Designing a nanobody against a mycobacterial YCII-related protein

A tryptophan, set in a helix alongside an arginine and a phenylalanine, is the most distinctive residue of this site on a YCII-related domain-containing protein from Mycobacterium. Nearby lie two loops, one mostly polar and one carrying a run of alanines. The binder is a nanobody, numbered sequentially along its chain rather than by an antibody scheme. All structures and binding outcomes here are computational estimates, and none has been measured.

Target, possibly one domain of the protein: MAEFVFAYRMPENYQMGETDVREAWQAWFAGMGEDLLDMGKPAAAAETVGRCGNATWLGGFSIIRANSAEKALEIARRCPGLASGGGVEVATLLDLR

Starting nanobody: EVQLVESGGGLVQAGGSLRLSCAASGSVFSDDVMGWYRQAPGKQRVVVASISYAGFTLYSNSVKGRFTISRDNAKNTVYLQMNSLKPEDTAVYYCWLRRGWFESYWGQGTQVTVSS

Folding the sequences together gives this model.
Amino acid sequence: MAEFVFAYRMPENYQMGETDVREAWQAWFAGMGEDLLDMGKPAAAAETVGRCGNATWLGGFSIIRANSAEKALEIARRCPGLASGGGVEVATLLDLR
Amino acid sequence: EVQLVESGGGLVQAGGSLRLSCAASGSVFSDDVMGWYRQAPGKQRVVVASISYAGFTLYSNSVKGRFTISRDNAKNTVYLQMNSLKPEDTAVYYCWLRRGWFESYWGQGTQVTVSS
């Protein structure tokens, strides 16, 4: 099992708090079960420094486990943020041995 | 639940100042973030500034040094002092509160118009 960060990217006009959007996110998190190692934290709209792009803003993160990068991407493709015009950055977390 | 009521918008000449206020009614928690977004005609709504309950602030680059966000936790009120206003600052300004993962609350907006 490998660990991955999901970094949620939101469009500038995203309006969080709509009931059906909230329920879709809650169901998506629940569907991961024990593979959701850390639900993480949401983030407020924020500024960027350096080369971060400007089409989206960082809306939060989670840490998940999966057997492969392909499985992690499969989970990410079902993220409700995609339907809202956002995205998920998926990266392998490295051990600090 | 939270309701947000903005005030203080208006018409001002370039180089002038305005102070916006937003009072939150209902339960405001110590991990809530409050702030301001603005939407110019025909444009997307974009962030202006945010402030945590503890008083840490973030600003968009377009307003740094000109705008100051502040917060009175006893009154659950956030303020935006807007100095050195430019015609580009003309927009509807929305008060905003972010709670947890997916809760956001928005005011109805207050118009700010900066004439050249």

At the start, the binder's CDR3 loop supplies most of the contact. Its Trp101 lies against the target's Tyr8, Phe29 and the stretch from Met39 to Pro42, while its Phe102 rests on the helix at Trp25. Each round alters the working design, the best one so far, and is compared with it.

Round 1. With tyrosine 59 changed to asparagine and phenylalanine 102 to serine, the binder is predicted to bind less readily. Tyr59, in CDR2, only grazes the target's Glu47, whereas Phe102 covers the target's Arg22, Trp25 and Phe29. The variant cannot be placed reliably. Losing the ring against the helix is a plausible cause, but the two substitutions are not separated, and both are dropped.

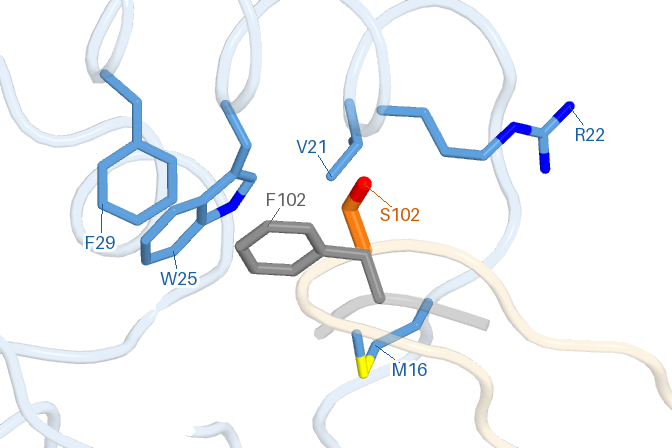
Phenylalanine 102 to serine is shown near the target's Arg22, Trp25 and Phe29, with the old side chain gray, the new one orange and target residues blue. The close-ups each come from a single predicted structure, whose polar contacts are dashed; the text follows the consensus of the predictions, so the two can differ.

Round 2. The glycine 100 to isoleucine variant shows reduced predicted binding. Gly100 sits in CDR3, just before Trp101, and only brushes the target's Pro42. With isoleucine, no dependable arrangement of the complex emerges. Glycine takes little room and allows backbone angles that other residues resist, and either property could matter here. Glycine stays.

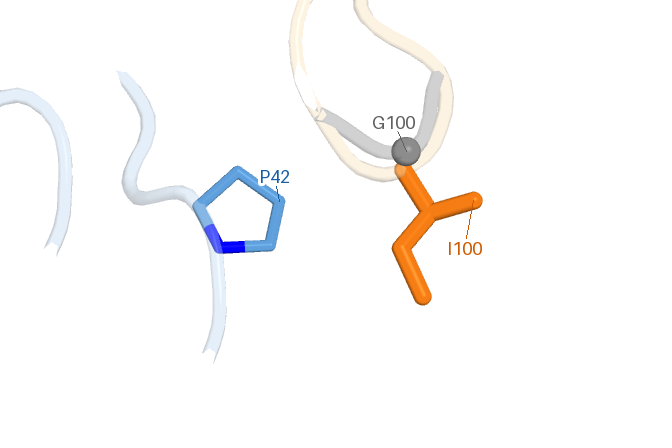
Glycine 100 to isoleucine is shown near the target's Pro42, with the variant laid onto the earlier design's pose.

Round 3. After serine 104 is changed to tryptophan, the modelled complex is about as strong as before. This CDR3 serine lies against the target's Met16, and tryptophan keeps that contact while also reaching Gly17. A much larger side chain evidently fits, but the added surface brings no clear benefit, so serine is retained.

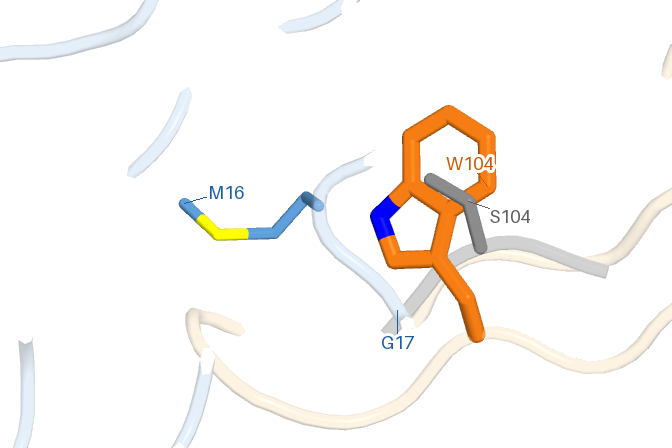
Serine 104 to tryptophan is shown beside the target's Met16 and Gly17.

Round 4. Under the substitution of serine 104 to asparagine, interaction with the target is expected to be largely unaffected. The variant's placement is uncertain, so we cannot tell whether the small polar amide preserves serine's contact with the target's Met16. The working design is unchanged.

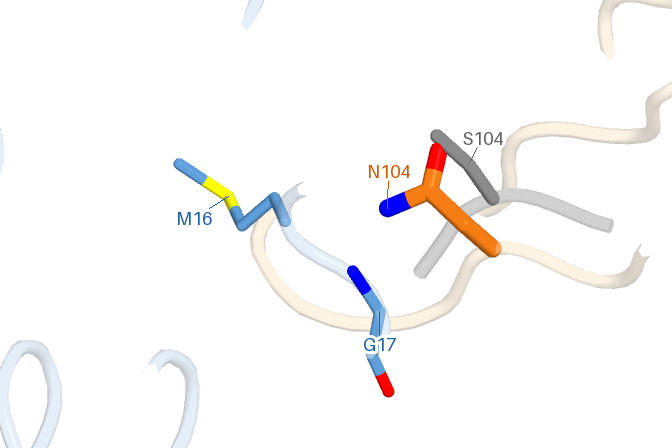
Serine 104 to asparagine is shown with the target's Met16 and Gly17.

Round 5. With glycine 100 changed to glutamate, the binder is predicted to engage the target less readily. The light touch on the target's Pro42 gives way to a complex with no reliable geometry. A charged side chain now fares poorly where a hydrophobic one also did, which points toward space or loop shape rather than polarity. Glycine is kept.

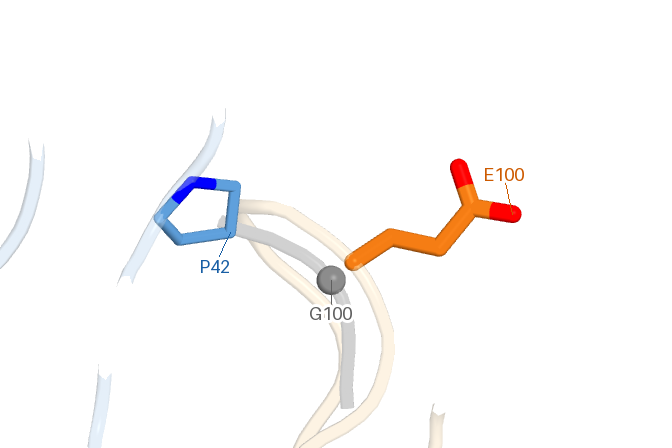
Glycine 100 to glutamate is shown next to the target's Pro42.

Round 6. The variant combining glycine 100 to tyrosine and serine 104 to arginine shows weaker computed binding. The original residues meet the target's Pro42 and Met16 respectively, and neither replacement can be located with confidence. Earlier rounds make position 100 the likelier culprit, though this pair cannot establish that. Neither is adopted.

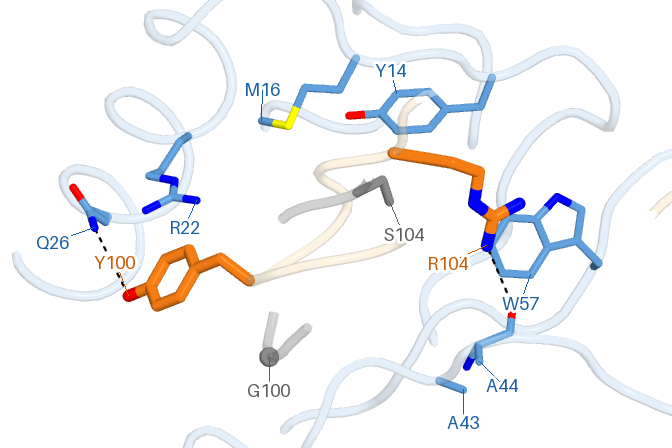
Serine 104 to arginine and glycine 100 to tyrosine are shown with target residues including Met16, Arg22, Ala43 and Trp57.

Round 7. Following leucine 58 to arginine and serine 104 to leucine, the modelled complex strengthens greatly. In CDR2, Leu58 hardly reaches the target's Ala46, whereas the longer arginine lies against Ala45 and Trp57. Arginine often pairs well with aromatic rings, through both its carbon chain and its flat charged tip. Leu104 meets the target's Gly17 instead of Met16. This round cannot divide the credit, and both substitutions enter the working design.

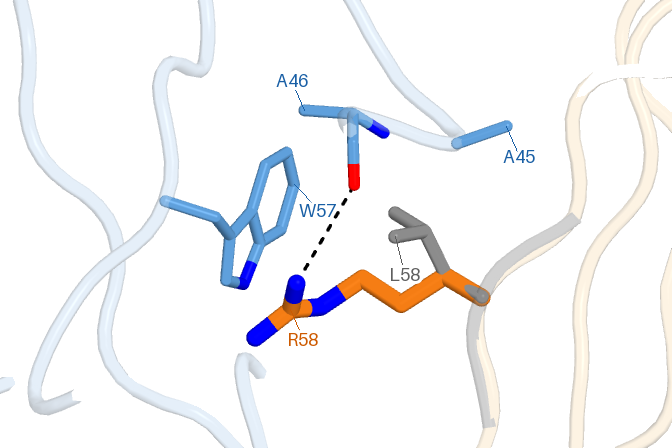
Leucine 58 to arginine is shown near the target's Ala45, Ala46 and Trp57, with the old binder laid onto the new pose.

Round 8. Under glycine 100 to tyrosine, now made alone, interaction is predicted to be strongly disfavoured. Where glycine skims the target's Pro42, the tyrosine variant yields no trustworthy placement. Branched, acidic and aromatic replacements have all lost ground, consistent with a turn that needs glycine's compactness or flexibility. Glycine remains.

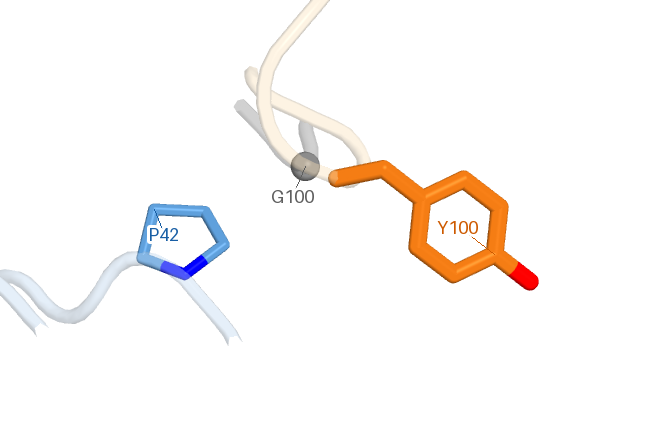
Glycine 100 to tyrosine is shown by the target's Pro42.

Round 9. With phenylalanine 56 changed to isoleucine, the binder is expected to bind more readily. The CDR2 phenylalanine contacts only the target's Ala45, while isoleucine lies along Ala45, Ala46 and Glu47. A compact branched side chain may follow this alanine-rich loop better than a rigid ring. The binder's Ser50 also gains a hydrogen bond to the target's Ala44 backbone, and its Arg58 leaves Ala45 and bonds to the backbone of Glu12. Ile56 is carried forward.

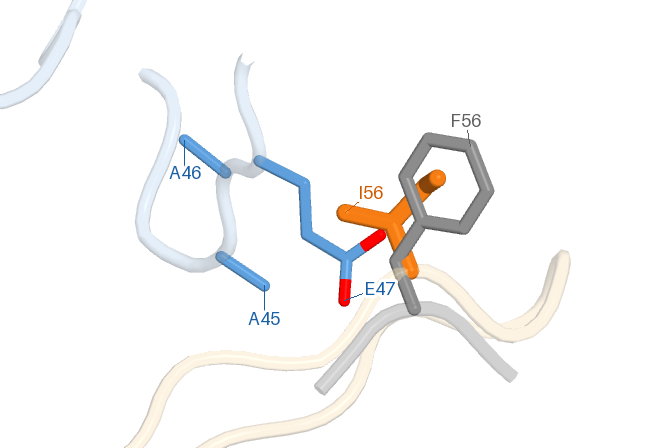
Phenylalanine 56 to isoleucine is shown along the target's Ala45, Ala46 and Glu47.

Round 10. The serine 50 to threonine variant shows improved predicted binding. Both CDR2 residues hydrogen-bond to the target's Ala44 backbone, so that bond alone does not explain the gain; the added methyl group may steady the hydroxyl. Elsewhere, the target's Gln15 exchanges contacts with the binder's Arg45 and Val47 for a hydrogen bond with Tyr37 and packing with Trp96. The binder's Val47 also takes over from Asn61 in packing against the target's Glu12. Thr50 joins the working design.

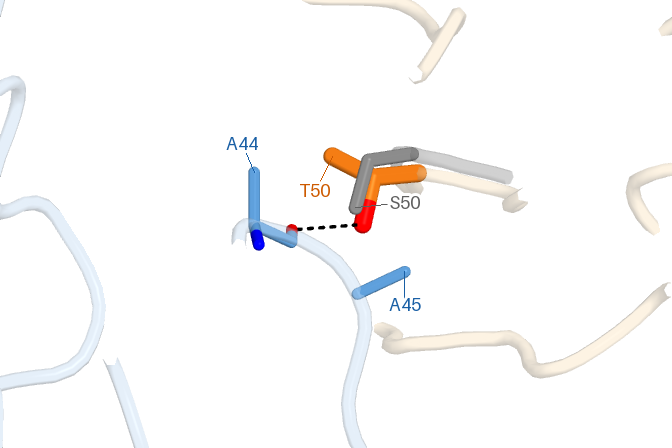
Serine 50 to threonine is shown beside the target's Ala44 and Ala45.

Round 11. On changing phenylalanine 102 to isoleucine, the computed complex weakens sharply. In the working design, the ring spans the target's Met16, Arg22, Trp25, Gln26 and Phe29, and the isoleucine variant finds no convincing position. Hydrophobicity alone seems insufficient, perhaps because this partly aromatic patch suits a broad, flat partner. Phenylalanine stays.

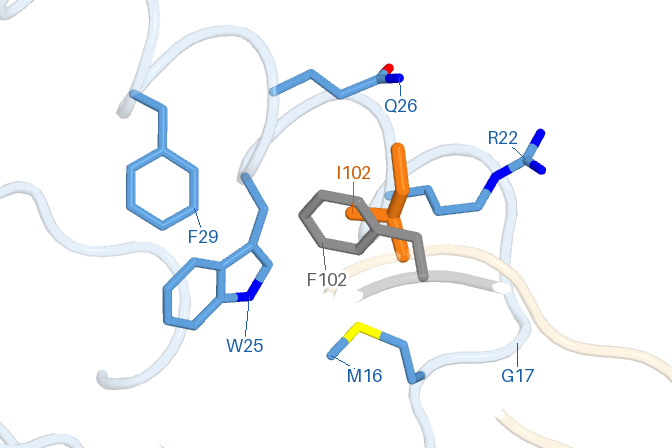
Phenylalanine 102 to isoleucine is shown with target residues including Met16, Arg22, Trp25 and Phe29.

Round 12. Under phenylalanine 102 to glycine, the predicted interaction is heavily disfavoured. The ring's packing against the helix disappears, leaving a main-chain hydrogen bond with the target's Arg22. The binder shifts, and its Tyr37, Val47 and Thr50 lose their hydrogen bonds to the target's Gln15, Asn13 and Ala44 respectively. New contacts with the target's Tyr14 to Met16 apparently do not compensate, and the substitution is discarded.

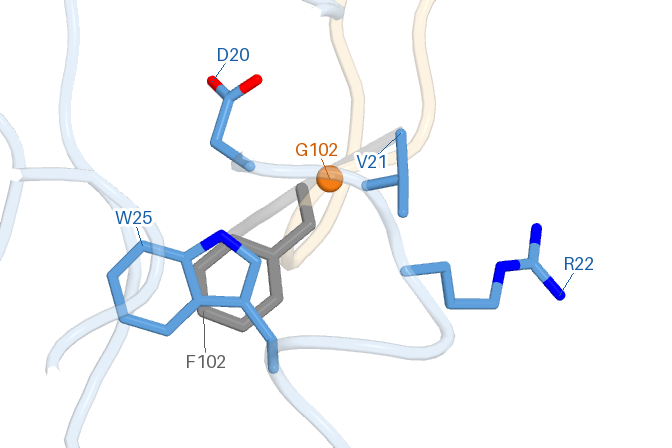
Phenylalanine 102 to glycine is shown near the target's Arg22 and Trp25, with the old binder laid onto the new pose.

Round 13. With tryptophan 101 changed to phenylalanine, the binder is predicted to bind far less readily. The smaller ring still meets the target's Tyr8, Phe29 and Met39 to Pro42, but trades Met16 for Trp25. The binder moves and loses the same hydrogen bonds from Tyr37, Val47 and Thr50 as in round 12. Tryptophan's larger ring may set the seating of the whole nanobody, which would explain why similar local contacts are not enough. Trp101 is retained.

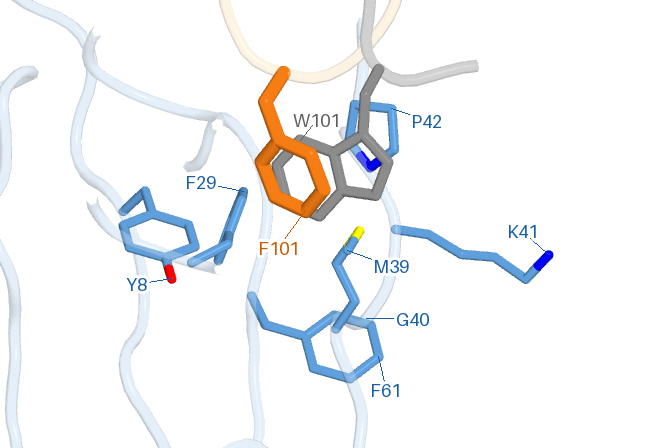
Tryptophan 101 to phenylalanine is shown among the target's Tyr8, Phe29, Met39 to Pro42 and Phe61.

Round 14. The phenylalanine 102 to valine variant shows greatly reduced modelled binding. Valine reaches only the target's Arg22, giving up Met16, Trp25, Gln26 and Phe29. The binder's Tyr37 and Thr50 lose their bonds to the target's Gln15 and Ala44, although others form, including one from its Arg98 to the target's Ala43 backbone. Every smaller, nonaromatic residue tried here is consistent with a need to cover the helix broadly, and Phe102 stays.

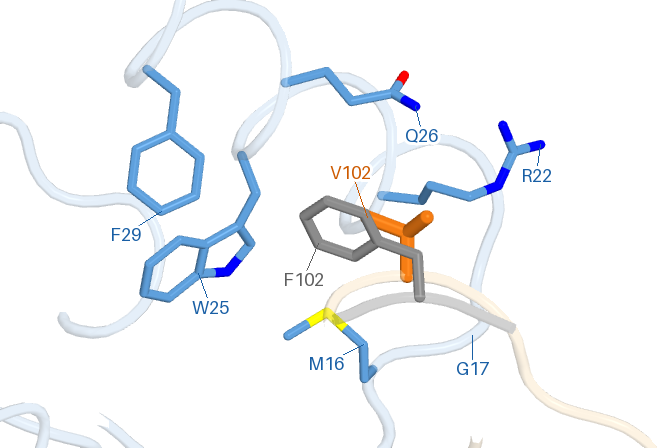
Phenylalanine 102 to valine is shown with target residues including Arg22, Trp25, Gln26 and Phe29.

Round 15. Owing to the substitution of serine 52 to aspartate, the complex is predicted to weaken markedly. This CDR2 serine makes only glancing contact with the target's Ala45, and the variant has no well-defined placement, so the contacts do not explain the loss. One possibility is that a negative charge sits poorly beside alanine methyl groups and backbone carbonyls. Serine is kept.

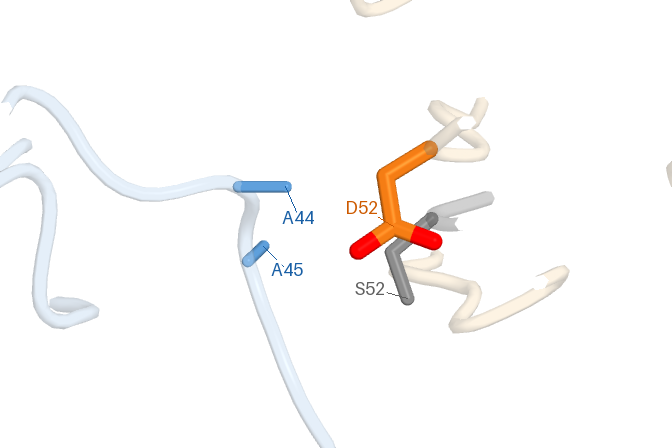
Serine 52 to aspartate is shown near the target's Ala44 and Ala45.

Round 16. Under arginine 58 to leucine, which restores the starting residue, interaction is expected to be much less favoured. Arginine hydrogen-bonds to the backbones of the target's Glu12 and Ala44 while resting on Trp57, so it ties two loops together. Leucine is shorter, has no side-chain donors and holds no lasting contact. The binder shifts, losing the contact of its Val33 with the target's Ala44 and the bond from its Tyr37 to Gln15. This reversal isolates Arg58 as important in the working design, and it stays.

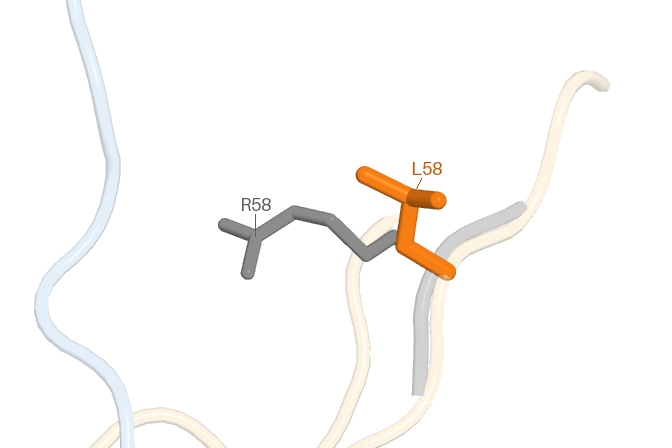
Arginine 58 to leucine is shown with the old binder laid onto the new pose and no target residue close enough to be drawn.

Round 17. With arginine 98 changed to proline, the binder is computed to bind much less readily. This CDR3 arginine lies against the target's Met16 and Ala44, and the proline variant cannot be positioned with any certainty. Proline removes the long side chain and constrains the backbone leading to Trp101 and Phe102, so either effect could be responsible. Arginine is retained.

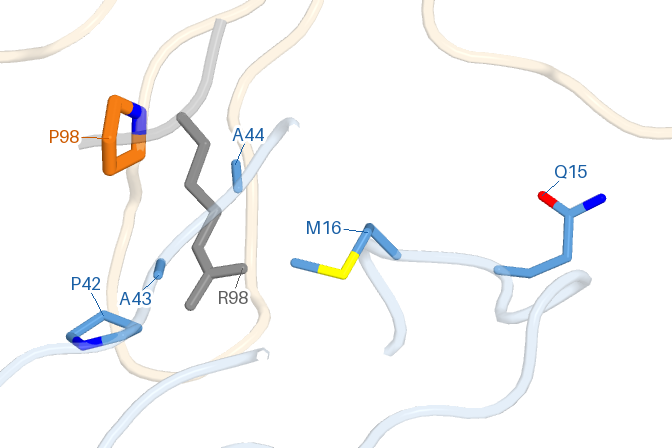
Arginine 98 to proline is shown with target residues including Gln15, Met16 and Ala44.

The best design overall is the one from round 10, which carries serine 50 to threonine, phenylalanine 56 to isoleucine, leucine 58 to arginine and serine 104 to leucine. It is predicted to bind far better than the starting nanobody, with a confidently modelled interface.

Final nanobody: EVQLVESGGGLVQAGGSLRLSCAASGSVFSDDVMGWYRQAPGKQRVVVATISYAGITRYSNSVKGRFTISRDNAKNTVYLQMNSLKPEDTAVYYCWLRRGWFELYWGQGTQVTVSS

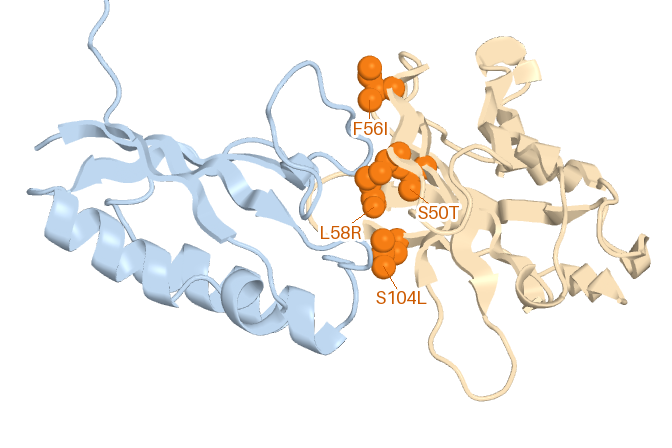
The whole final complex is shown with the target pale blue, the binder pale orange and the side chains that differ from the start as orange spheres.

For this target, the predictions favour a pair of large aromatic residues in CDR3: tryptophan at 101 against the target's Tyr8, Phe29 and Met39 to Pro42, and phenylalanine at 102 across the helix around Trp25. They also favour keeping glycine at 100 and arginine at 98. Position 104 appears more tolerant, and the separate contribution of its leucine is unknown.

In CDR2, the predictions favour side chains that meet the target's exposed backbone and alanines: threonine at 50 to bond with Ala44, a compact hydrophobic isoleucine at 56 along Ala45 to Glu47, and arginine at 58 to bridge Glu12 and Ala44 beside Trp57. The binder's framework completes the modelled interface, with Tyr37 bonding to the target's Gln15 and Val47 lying against Glu12 and Asn13. The changes to avoid, by these predictions, are shrinking either CDR3 aromatic, adding bulk at 100, placing aspartate at 52 or proline at 98, and returning 58 to leucine.